# Reshaping a nanobody against a DUF4873 protein

The surface covered by this nanobody was made mostly of β-strands, edged by loops, with acidic side chains and arginines scattered among nonpolar and aromatic ones. It belongs to the target, a DUF4873 domain-containing protein from Streptomonospora litoralis. All structures and outcomes here are a structural model's predictions, and none was measured.

Target sequence: MSGMGDGEEEYRGPATLVAGGVEASVEAHLAGHFDPLVGAYRWVGRVSPDPAADAAYAAGDTAVVLRTPEGHEGEGRLAEANVWGGYRVVGTGTPPFAVPHVVPGED

Starting nanobody: QVQLQESGGGLVQPGGSLRLSCAASGTGFRLFYMGWYRQAPGKERELVASIFSKKFIEYAESVEGRFTISRDNVKNTLYLQMNSLKPEDTAMYYCKDEDTDSWGQGTQVTVSS

The predicted pose of the binder on its target:
Amino acid sequence: MSGMGDGEEEYRGPATLVAGGVEASVEAHLAGHFDPLVGAYRWVGRVSPDPAADAAYAAGDTAVVLRTPEGHEGEGRLAEANVWGGYRVVGTGTPPFAVPHVVPGED
Amino acid sequence: QVQLQESGGGLVQPGGSLRLSCAASGTGFRLFYMGWYRQAPGKERELVASIFSKKFIEYAESVEGRFTISRDNVKNTLYLQMNSLKPEDTAMYYCKDEDTDSWGQGTQVTVSS
């Protein structure tokens, strides 16, 4: 298990994607870390294919919410379409997965 | 604005190797989410590889096991090591900063049989 100081988190598993106001069950691979240059947590991922994402992306309505089973939510954006069977999602700020508590001010 | 310049393309025989570089410039800039894309004549531009972090690196199925993406944040340089090249890999290769949607001008890779 990667220990303290690695600074990067990962989630693999089921998630709820809210796209165009429609909730969809997807499989997600997500990762994130704090970016000191931006001063915010940044996260990215890939979600399994879903018609709600297809419709939202085609309409230019790329803002989404991802929610994982523990109740964590993250706001993000659909990005690259149809790559390896699903959509890329990117976000800044609160991620849709647990971030372990760390001592503030350590970079 | 970030500016991206690719290099390292060329003509190579099947089975050969090339290493592409993408130099990034910009005041206060540091590479984060980057990708390599390619476009063959008559085809759409497609993602070849992307890197967000050690835990999030993606490859197109057609290049997995043959290509390796990496970056050097000290030099602000993104790399694509391409091994076991095939004629199907012939394309213009572009680097992209996924955060700013900035593209390089491209470098040509030609694998002639």
């Amino acid at each position: 298990m990667s220990g303290m100081g690695d600074g990067e988190e990962e989630y693999r598993g089921p998630a709820t994607l809210v796209a165009g106001g429609v909730e969809a069950s997807v499989e997600a691979h997500l990762a994130g870390h704090f970016d000191p240059l931006v001063g915010a947590y940044r996260w990215v991922g890939r979600v399994s294919p879903d018609p709600a994402a297809d419709a939202a992306y085609a309409a230019g309505d790329t803002a989404v919410v991802l929610r994982t089973p523990e109740g964590h939510e993250g706001e993000g954006r659909l990005a690259e379409a149809n790559v390896w069977g699903g959509y890329r999602v990117v976000g800044t700020g609160t991620p849709p997965f647990a971030v372990p508590h760390v001592v503030p001010g350590e970079d | 604005q970030v500016q991206l310049q690719e290099s390292g393309g060329g003509l190579v025989q099947p089975g050969g190797s090339l290493r592409l570089s993408c130099a990034a410039s910009g005041t206060g800039f540091r590479l984060f989410y980057m990708g390599w894309y390619r476009q063959a004549p008559g085809k759409e531009r497609e993602l070849v590889a992307s890197i967000f972090s050690k835990k999030f690196i993606e490859y197109a199925e057609s290049v997995e096991g043959r290509f390796t993406i990496s970056r050097d944040n000290v030099k602000n340089t993104l790399y694509l090591q391409m091994n076991s090249l095939k004629p199907e890999d012939t394309a213009m290769y572009y680097c992209k900063d996924e955060d700013t949607d900035s593209w390089g001008q491209g470098t040509q890779v030609t694998v002639s049989s």

Numbering runs sequentially along each chain, without an antibody scheme. Each step made substitutions in the best design so far and was compared with it. Residues belong to the binder unless identified as the target's.

## Step 1: tyrosine in place of Ser50, tryptophan in place of Ser53, glutamate in place of Asp99

In this variant, predicted recognition of the target was better. In CDR2, Ser53 had hydrogen-bonded to target Glu8; tryptophan gave up that bond but spread across the target's Glu8, His33, Asp35 and Pro36. Tyr50, like the serine, only grazed target Arg88. In CDR3, Glu99 kept the salt bridge to target Arg42, though close to the target's like-charged Asp35.

The binder also shifted, moving Tyr33 from target Val44 and Arg88 to target His33 and Arg42. The broad indole ring may have helped, but no substitution was tested alone. All three were carried forward.

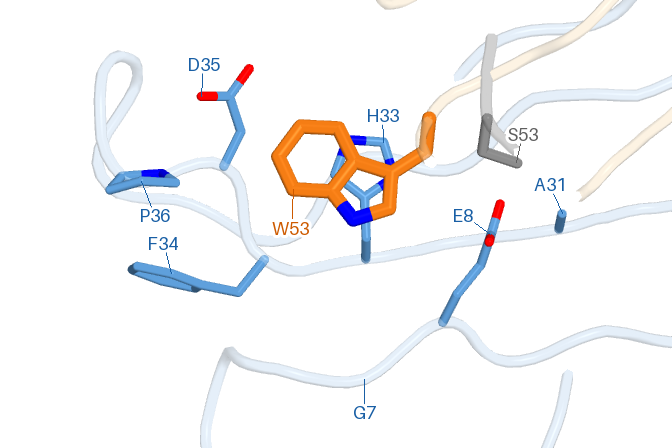
Tryptophan in place of Ser53 near target Glu8, His33, Asp35 and Pro36, with the old side chain gray, the new one orange and target residues blue. Here and below, any dashes link polar atoms that lie close in one sampled model; the discussion ignores those that don't recur across predictions.

## Step 2: arginine in place of Lys54, lysine in place of Glu98, tryptophan in place of Glu99

The predicted verdict on binding was a severe worsening, and the model could not place the variant reliably. Lys54 had bonded to target Glu8 through the backbone, while Glu98 and Glu99 had paired with target Arg88 and Arg42. Removing both acids from beside these arginines may have been costly. The set was discarded.

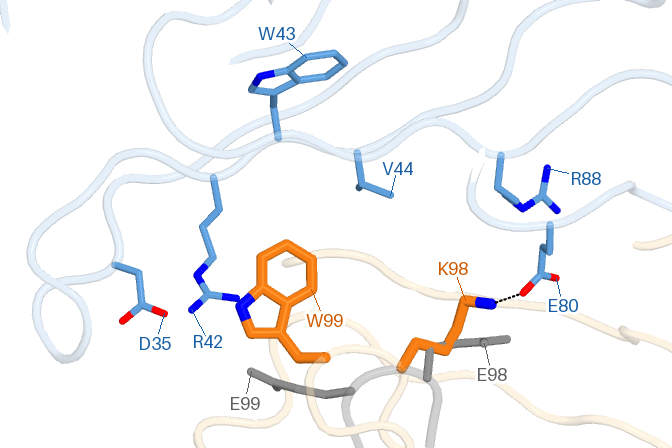
Lysine in place of Glu98 and tryptophan in place of Glu99, with target Asp35, Arg42, Glu80 and Arg88.

## Step 3: leucine in place of Glu99

With Leu99, the modelled interaction was strongly disfavoured. Leucine merely brushed target Val38 and Arg42, and the salt bridge was gone. That pairing apparently outweighed any repulsion from target Asp35, so Glu99 stayed.

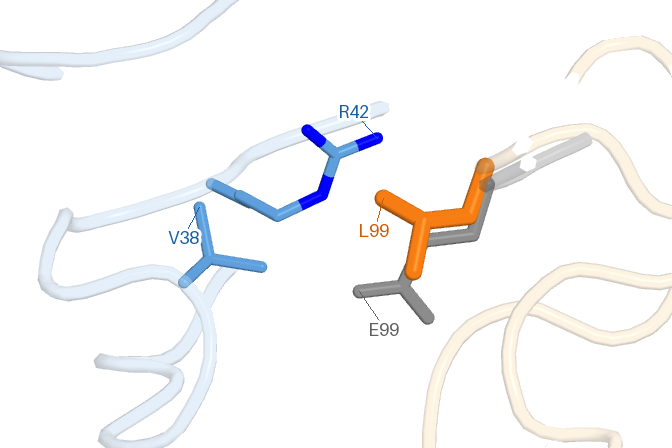
Leucine in place of Glu99 near target Val38 and Arg42, with the old binder laid onto the new pose.

## Step 4: lysine in place of Arg30, tyrosine in place of Phe52, isoleucine in place of Phe56

According to the model, these substitutions greatly decreased binding, leaving no dependable pose. Arg30 in CDR1 had paired with target Asp35, Phe52 had rested on target Val44, and Phe56 on target Glu10, His29 and Ala31. Each replacement preserved charge or broad chemical character, so shape may have mattered. None was kept.

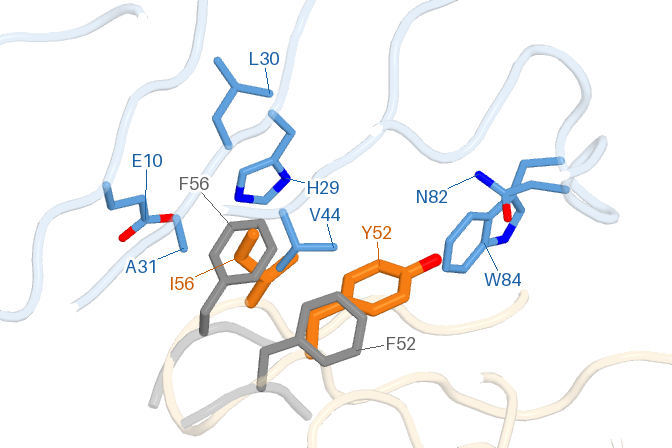
Tyrosine in place of Phe52 and isoleucine in place of Phe56, with target His29, Ala31 and Val44.

## Step 5: alanine in place of Tyr33, threonine in place of Lys54, glycine in place of Tyr59

This variant was predicted to bind far worse than the best design so far, and its position was uncertain. Alanine could not reproduce Tyr33's hydrogen bond to target His33. Tyr59 had scarcely reached target Trp84, but glycine there might have loosened CDR2, which also carried Thr54. The set was rejected.

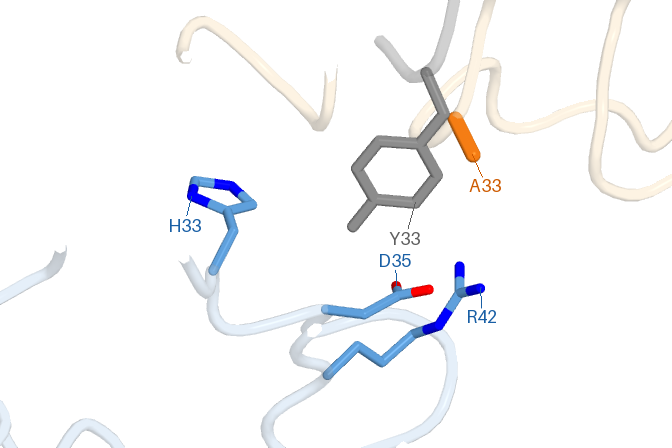
Alanine in place of Tyr33, with target His33, Asp35 and Arg42.

## Step 6: serine in place of Arg30

The Ser30 variant lost much of its predicted affinity. Arginine had formed a salt bridge with target Asp35 and lain against target Leu37; the short serine only skimmed Leu37. Reach and positive charge seemed valuable here despite the target's nearby Arg42, and Arg30 was retained.

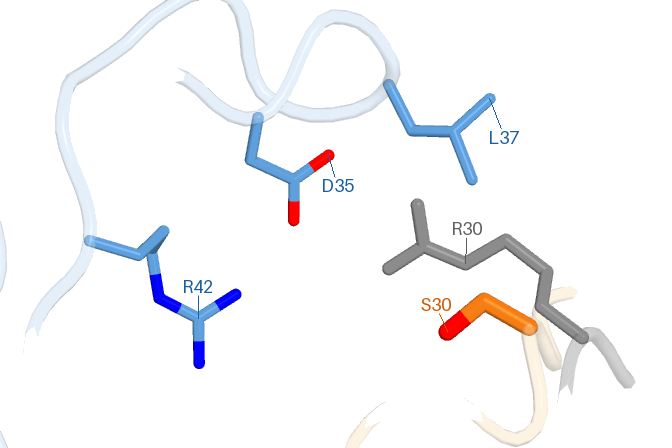
Serine in place of Arg30, with target Asp35, Leu37 and Arg42.

## Step 7: lysine in place of Trp53, threonine in place of Phe56, asparagine in place of Glu58

Predicted recognition was much poorer in this variant, which had no convincing pose. The substitutions removed two CDR2 rings that had covered the target, along with the charge that paired Glu58 with target Arg46. Any of these losses could have been responsible, and all three substitutions were dropped.

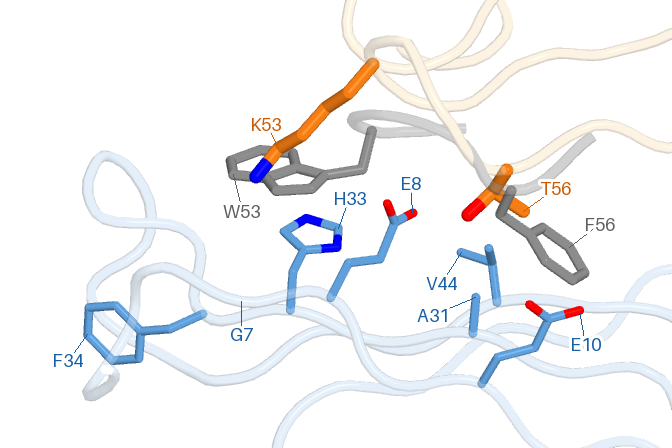
Lysine in place of Trp53 and threonine in place of Phe56, laid onto the earlier pose near target Glu8, Glu10, Ala31 and His33.

## Step 8: aspartate in place of Tyr33, tryptophan in place of Phe52, asparagine in place of Trp53

The computed verdict was much worse binding. Asp33 traded tyrosine's contacts for a salt bridge to target Arg88, and Trp52 extended beyond target Val44 to neighbours including Ala31, His33 and Trp43. However, Asn53 no longer reached target Asp35 or Pro36, and framework Tyr37 lost its hydrogen bond to target Glu80. The new contacts apparently did not compensate, and the variant was set aside.

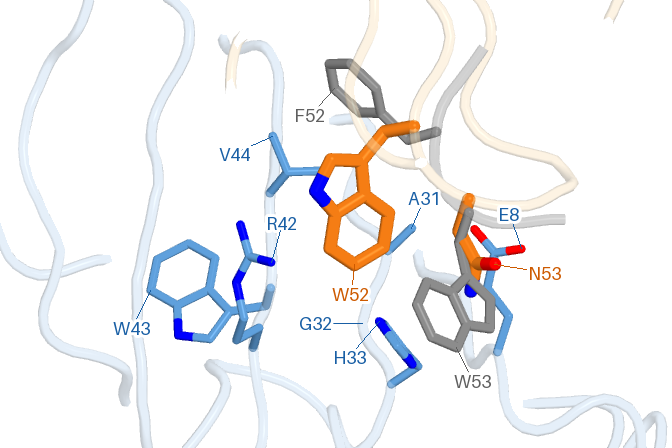
Tryptophan in place of Phe52 and asparagine in place of Trp53, with target Glu8, His33, Trp43 and Val44.

## Step 9: histidine in place of Phe52, histidine in place of Tyr59, tyrosine in place of Glu98

Under these substitutions, the predicted interaction was heavily disfavoured. Histidine offered a more polar ring where Phe52 had met the target's nonpolar Val44, and tyrosine could not form Glu98's salt bridge. With no trustworthy pose, the cause remained open. Nothing was carried forward.

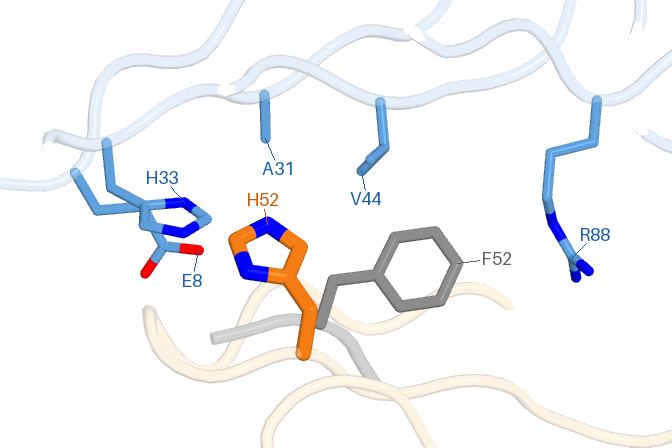
Histidine in place of Phe52, laid onto the earlier pose near target Ala31, His33 and Val44.

## Step 10: asparagine in place of Tyr33, methionine in place of Phe56, aspartate in place of Glu98

The model indicated that this combination sharply decreased binding, and it settled on no clear arrangement. Flat rings had lain against target His33 and Ala31, and a small amide and a flexible methionine may have been poor stand-ins. Asp98 kept its charge with less reach. The set was discarded.

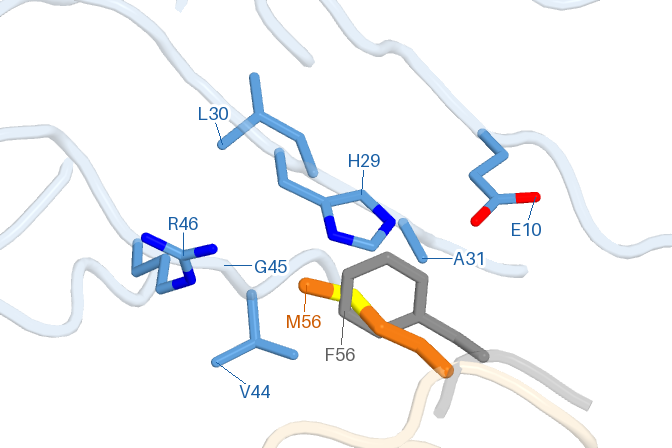
Methionine in place of Phe56, with target Glu10, His29, Ala31 and Val44.

## Step 11: valine in place of Phe52, glycine in place of Tyr59, glutamine in place of Glu99

According to the prediction, this variant bound far worse than the best design so far, which stayed unchanged. Its placement was unreliable. Valine offered less surface to target Val44, Gly59 removed another ring, and glutamine lacked the charge to pair with target Arg42, a possible echo of the Leu99 result.

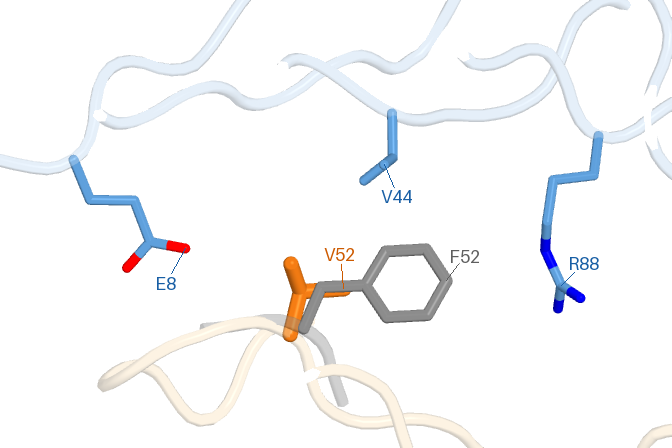
Valine in place of Phe52, laid onto the earlier pose near target Glu8, Val44 and Arg88.

## Step 12: arginine in place of Tyr33, leucine in place of Phe56, tyrosine in place of Lys96

This variant suffered a large loss of predicted affinity and could not be positioned with confidence. Arginine put positive charge where Tyr33 had touched target Arg42, possibly causing repulsion, and leucine removed the ring at 56. Lys96 had made no consistent contact, so its part was unclear. None was kept.

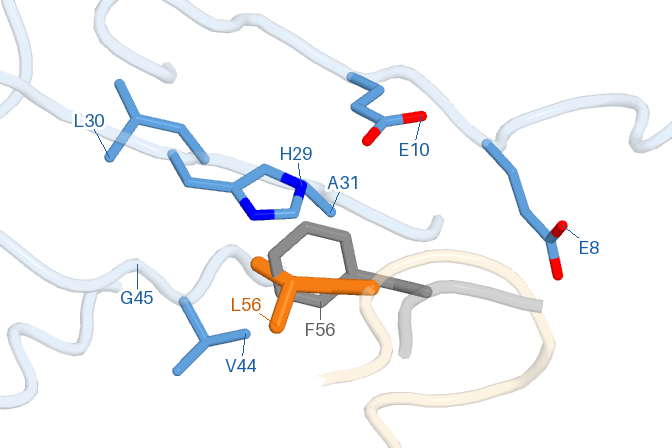
Leucine in place of Phe56, with target Glu10, His29, Ala31 and Val44.

## Step 13: phenylalanine in place of Tyr33, histidine in place of Trp53, glycine in place of Glu98

Modelled recognition of the target was far poorer. The binder shifted, and Phe33, lacking the hydroxyl, lay on target Val44 and Arg88 instead of bonding to target His33. His53 hydrogen-bonded to target Glu8 but covered less than tryptophan, while Gly98 held target Arg88 through the backbone alone. Salt bridges gained by Lys54 and Lys96 did not rescue the variant, and it was rejected.

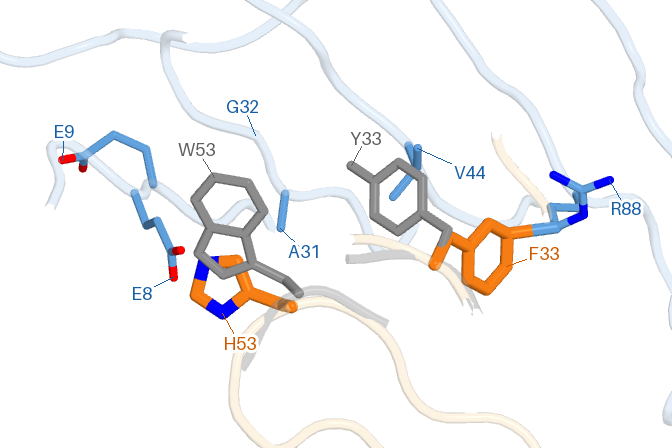
Histidine in place of Trp53 and phenylalanine in place of Tyr33 near target Glu8, Ala31, Val44 and Arg88, with the old binder laid onto the new pose.

## Step 14: aspartate in place of Lys54, arginine in place of Lys55, threonine in place of Phe56

By the model's verdict, binding worsened greatly. Both lysines had made backbone hydrogen bonds to target Glu8. In a shifted pose, Arg55 paired with target Glu10, but Asp54 and Thr56 made no lasting contact, and Glu58 left target His29. The new salt bridge seemingly could not replace the loop's fit, so the set was dropped.

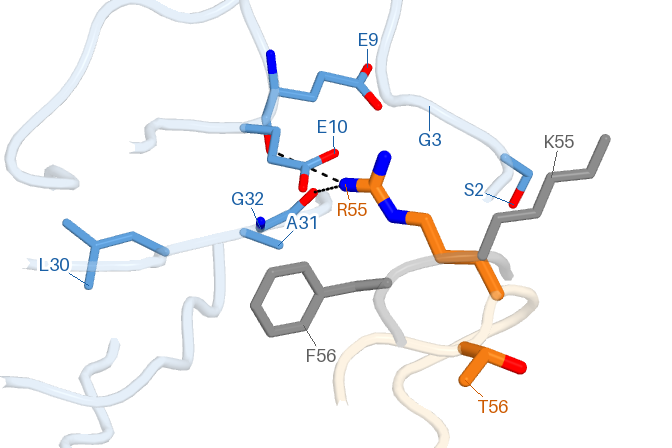
Arginine in place of Lys55 and threonine in place of Phe56, with target Glu9, Glu10 and Ala31.

## Step 15: asparagine in place of Lys55

With Asn55, interaction with the target was predicted to be strongly disfavoured. Asparagine still hydrogen-bonded to target Glu8, so the local contacts explained little. Losing positive charge beside this acidic patch may have mattered, as may the backbone bond lost between framework Leu47 and target Trp84. Lys55 stayed.

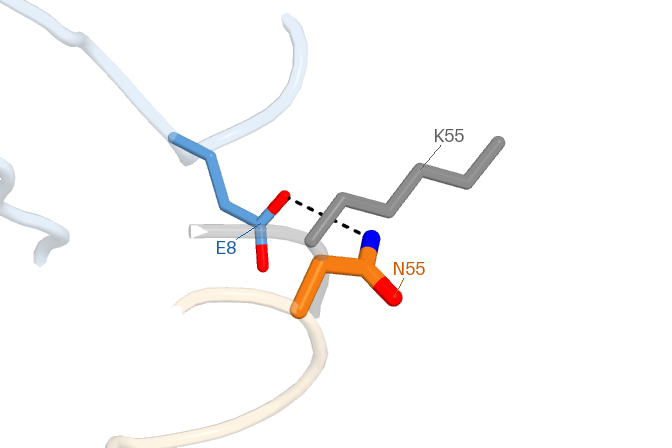
Asparagine in place of Lys55, with target Glu8.

## Step 16: threonine in place of Glu98

According to the model, Thr98 increased binding to the target. Glutamate had paired with target Arg88 but also sat near the target's acidic Glu80. The small, neutral threonine lightly touched the target's Arg77, Ala79, Arg88 and Val90, while Phe56 gained contact with target Val44.

Relief of repulsion may have outweighed the lost salt bridge. Earlier variants without an acid at 98 had all carried other substitutions, which could have masked such a benefit. Thr98 was carried forward.

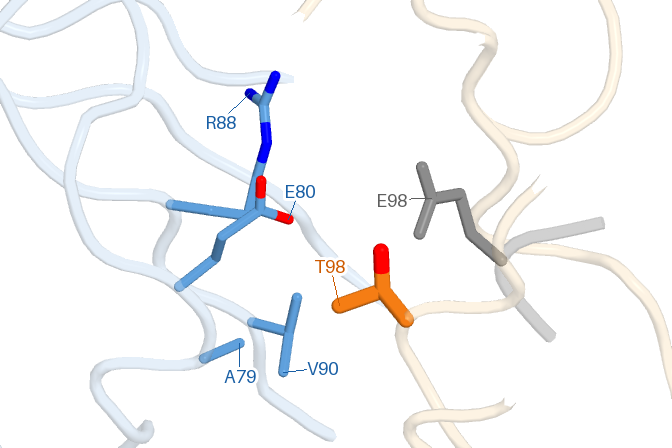
Threonine in place of Glu98, with target Ala79, Glu80, Arg88 and Val90.

## Step 17: tyrosine in place of Phe32, leucine in place of Phe52, tyrosine in place of Phe56

This variant was expected to bind much more weakly than the best design so far. In that design, Phe32 lay on target His33, Asp35 and Arg42, and Phe52 covered the target's Ala31 to His33 and Arg42 to Val44. Tyr32 had no stable contact, and Leu52 retained only Val44. Tyr56 added a hydrogen bond to the backbone of target His29, apparently too little compensation. The set was discarded.

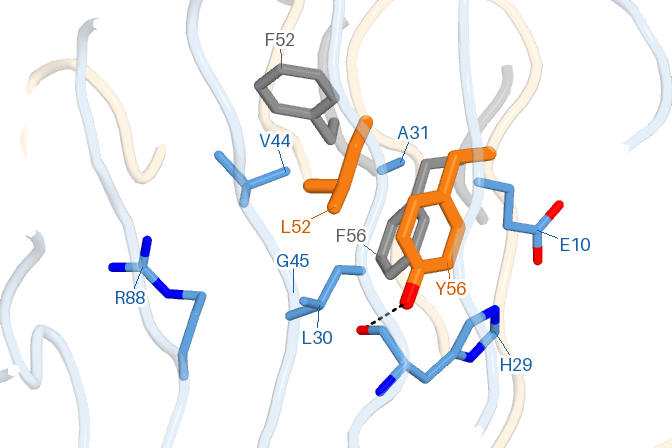
Tyrosine in place of Phe56 and leucine in place of Phe52, with target His29, Ala31 and Val44.

## Step 18: phenylalanine in place of Tyr33, serine in place of Tyr50, aspartate in place of Glu58

Predicted affinity fell steeply in this variant, and no credible pose emerged. Tyr33 had by now been hydrogen-bonding to the backbone of target Trp43 and Gly91, which a phenylalanine side chain cannot do. Serine removed the ring resting on target Arg88, and aspartate shortened the acid between target Arg46 and Arg88. None was adopted.

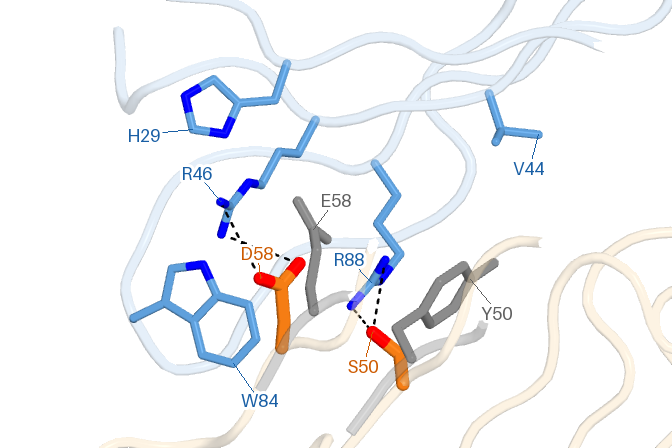
Aspartate in place of Glu58 and serine in place of Tyr50, with target His29, Arg46, Trp84 and Arg88.

## Step 19: aspartate in place of Glu58

In the Asp58 variant, predicted recognition was much poorer. Aspartate kept the hydrogen bond to target His29 and the salt bridge to target Arg46, but lost the bridge to target Arg88 and the packing against target His29 and Trp84. Glutamate's extra methylene probably supplied the necessary reach, and Glu58 remained.

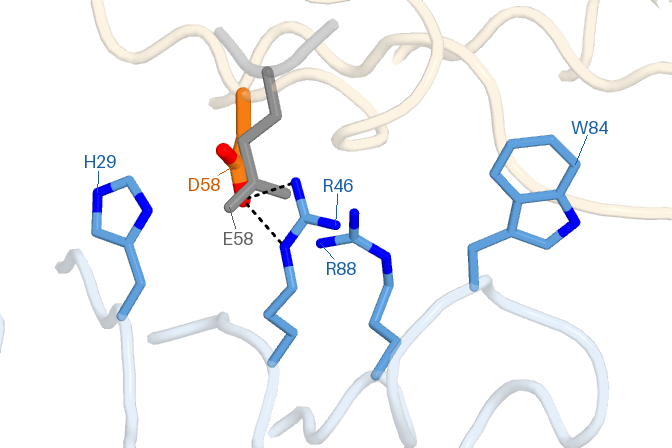
Aspartate in place of Glu58, with target His29, Arg46, Trp84 and Arg88.

## The final design

The best design overall came from step 16, carrying Tyr50, Trp53, Thr98 and Glu99. It was predicted to bind far better than the starting nanobody, with a confidently modelled interface.

Final sequence: QVQLQESGGGLVQPGGSLRLSCAASGTGFRLFYMGWYRQAPGKERELVAYIFWKKFIEYAESVEGRFTISRDNVKNTLYLQMNSLKPEDTAMYYCKDTETDSWGQGTQVTVSS

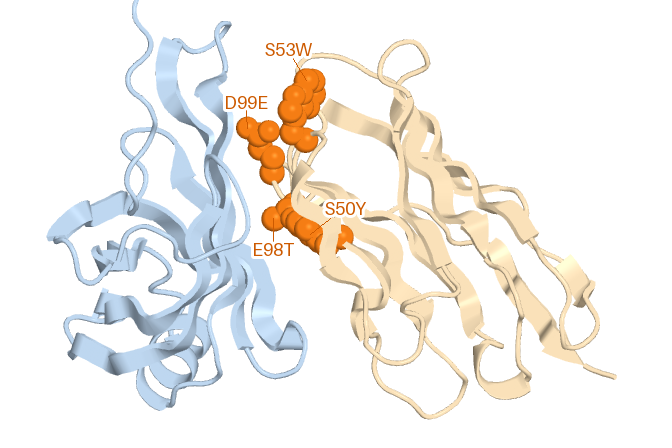
The final complex, with the target pale blue, the binder pale orange and side chains that differ from the start as orange spheres.

## What this target wants from a binder

The predictions favoured aromatic side chains over the target's strands: Phe52 and Phe56 around target Ala31 and Val44, Phe32 and Trp53 at target His33, Tyr50 on target Arg88, and Tyr33 bonding to the target's backbone. These positions changed only in combinations, so their individual importance remained uncertain. In the framework, Leu47 and Ala60 met target Trp84, while Tyr37 bonded to target Glu80, which also paired with CDR3's Lys96.

Single substitutions gave firmer guidance. They favoured Arg30 opposite target Asp35, Lys55 by target Glu8, Glu99 opposite target Arg42, and the full length of Glu58 to reach both target Arg46 and Arg88. At 98, near target Glu80, small neutral threonine was preferred to glutamate. The predictions argued against neutralising the charges at 30, 55 and 99, shortening Glu58, or replacing several interface rings at once, even when a new salt bridge appeared in return.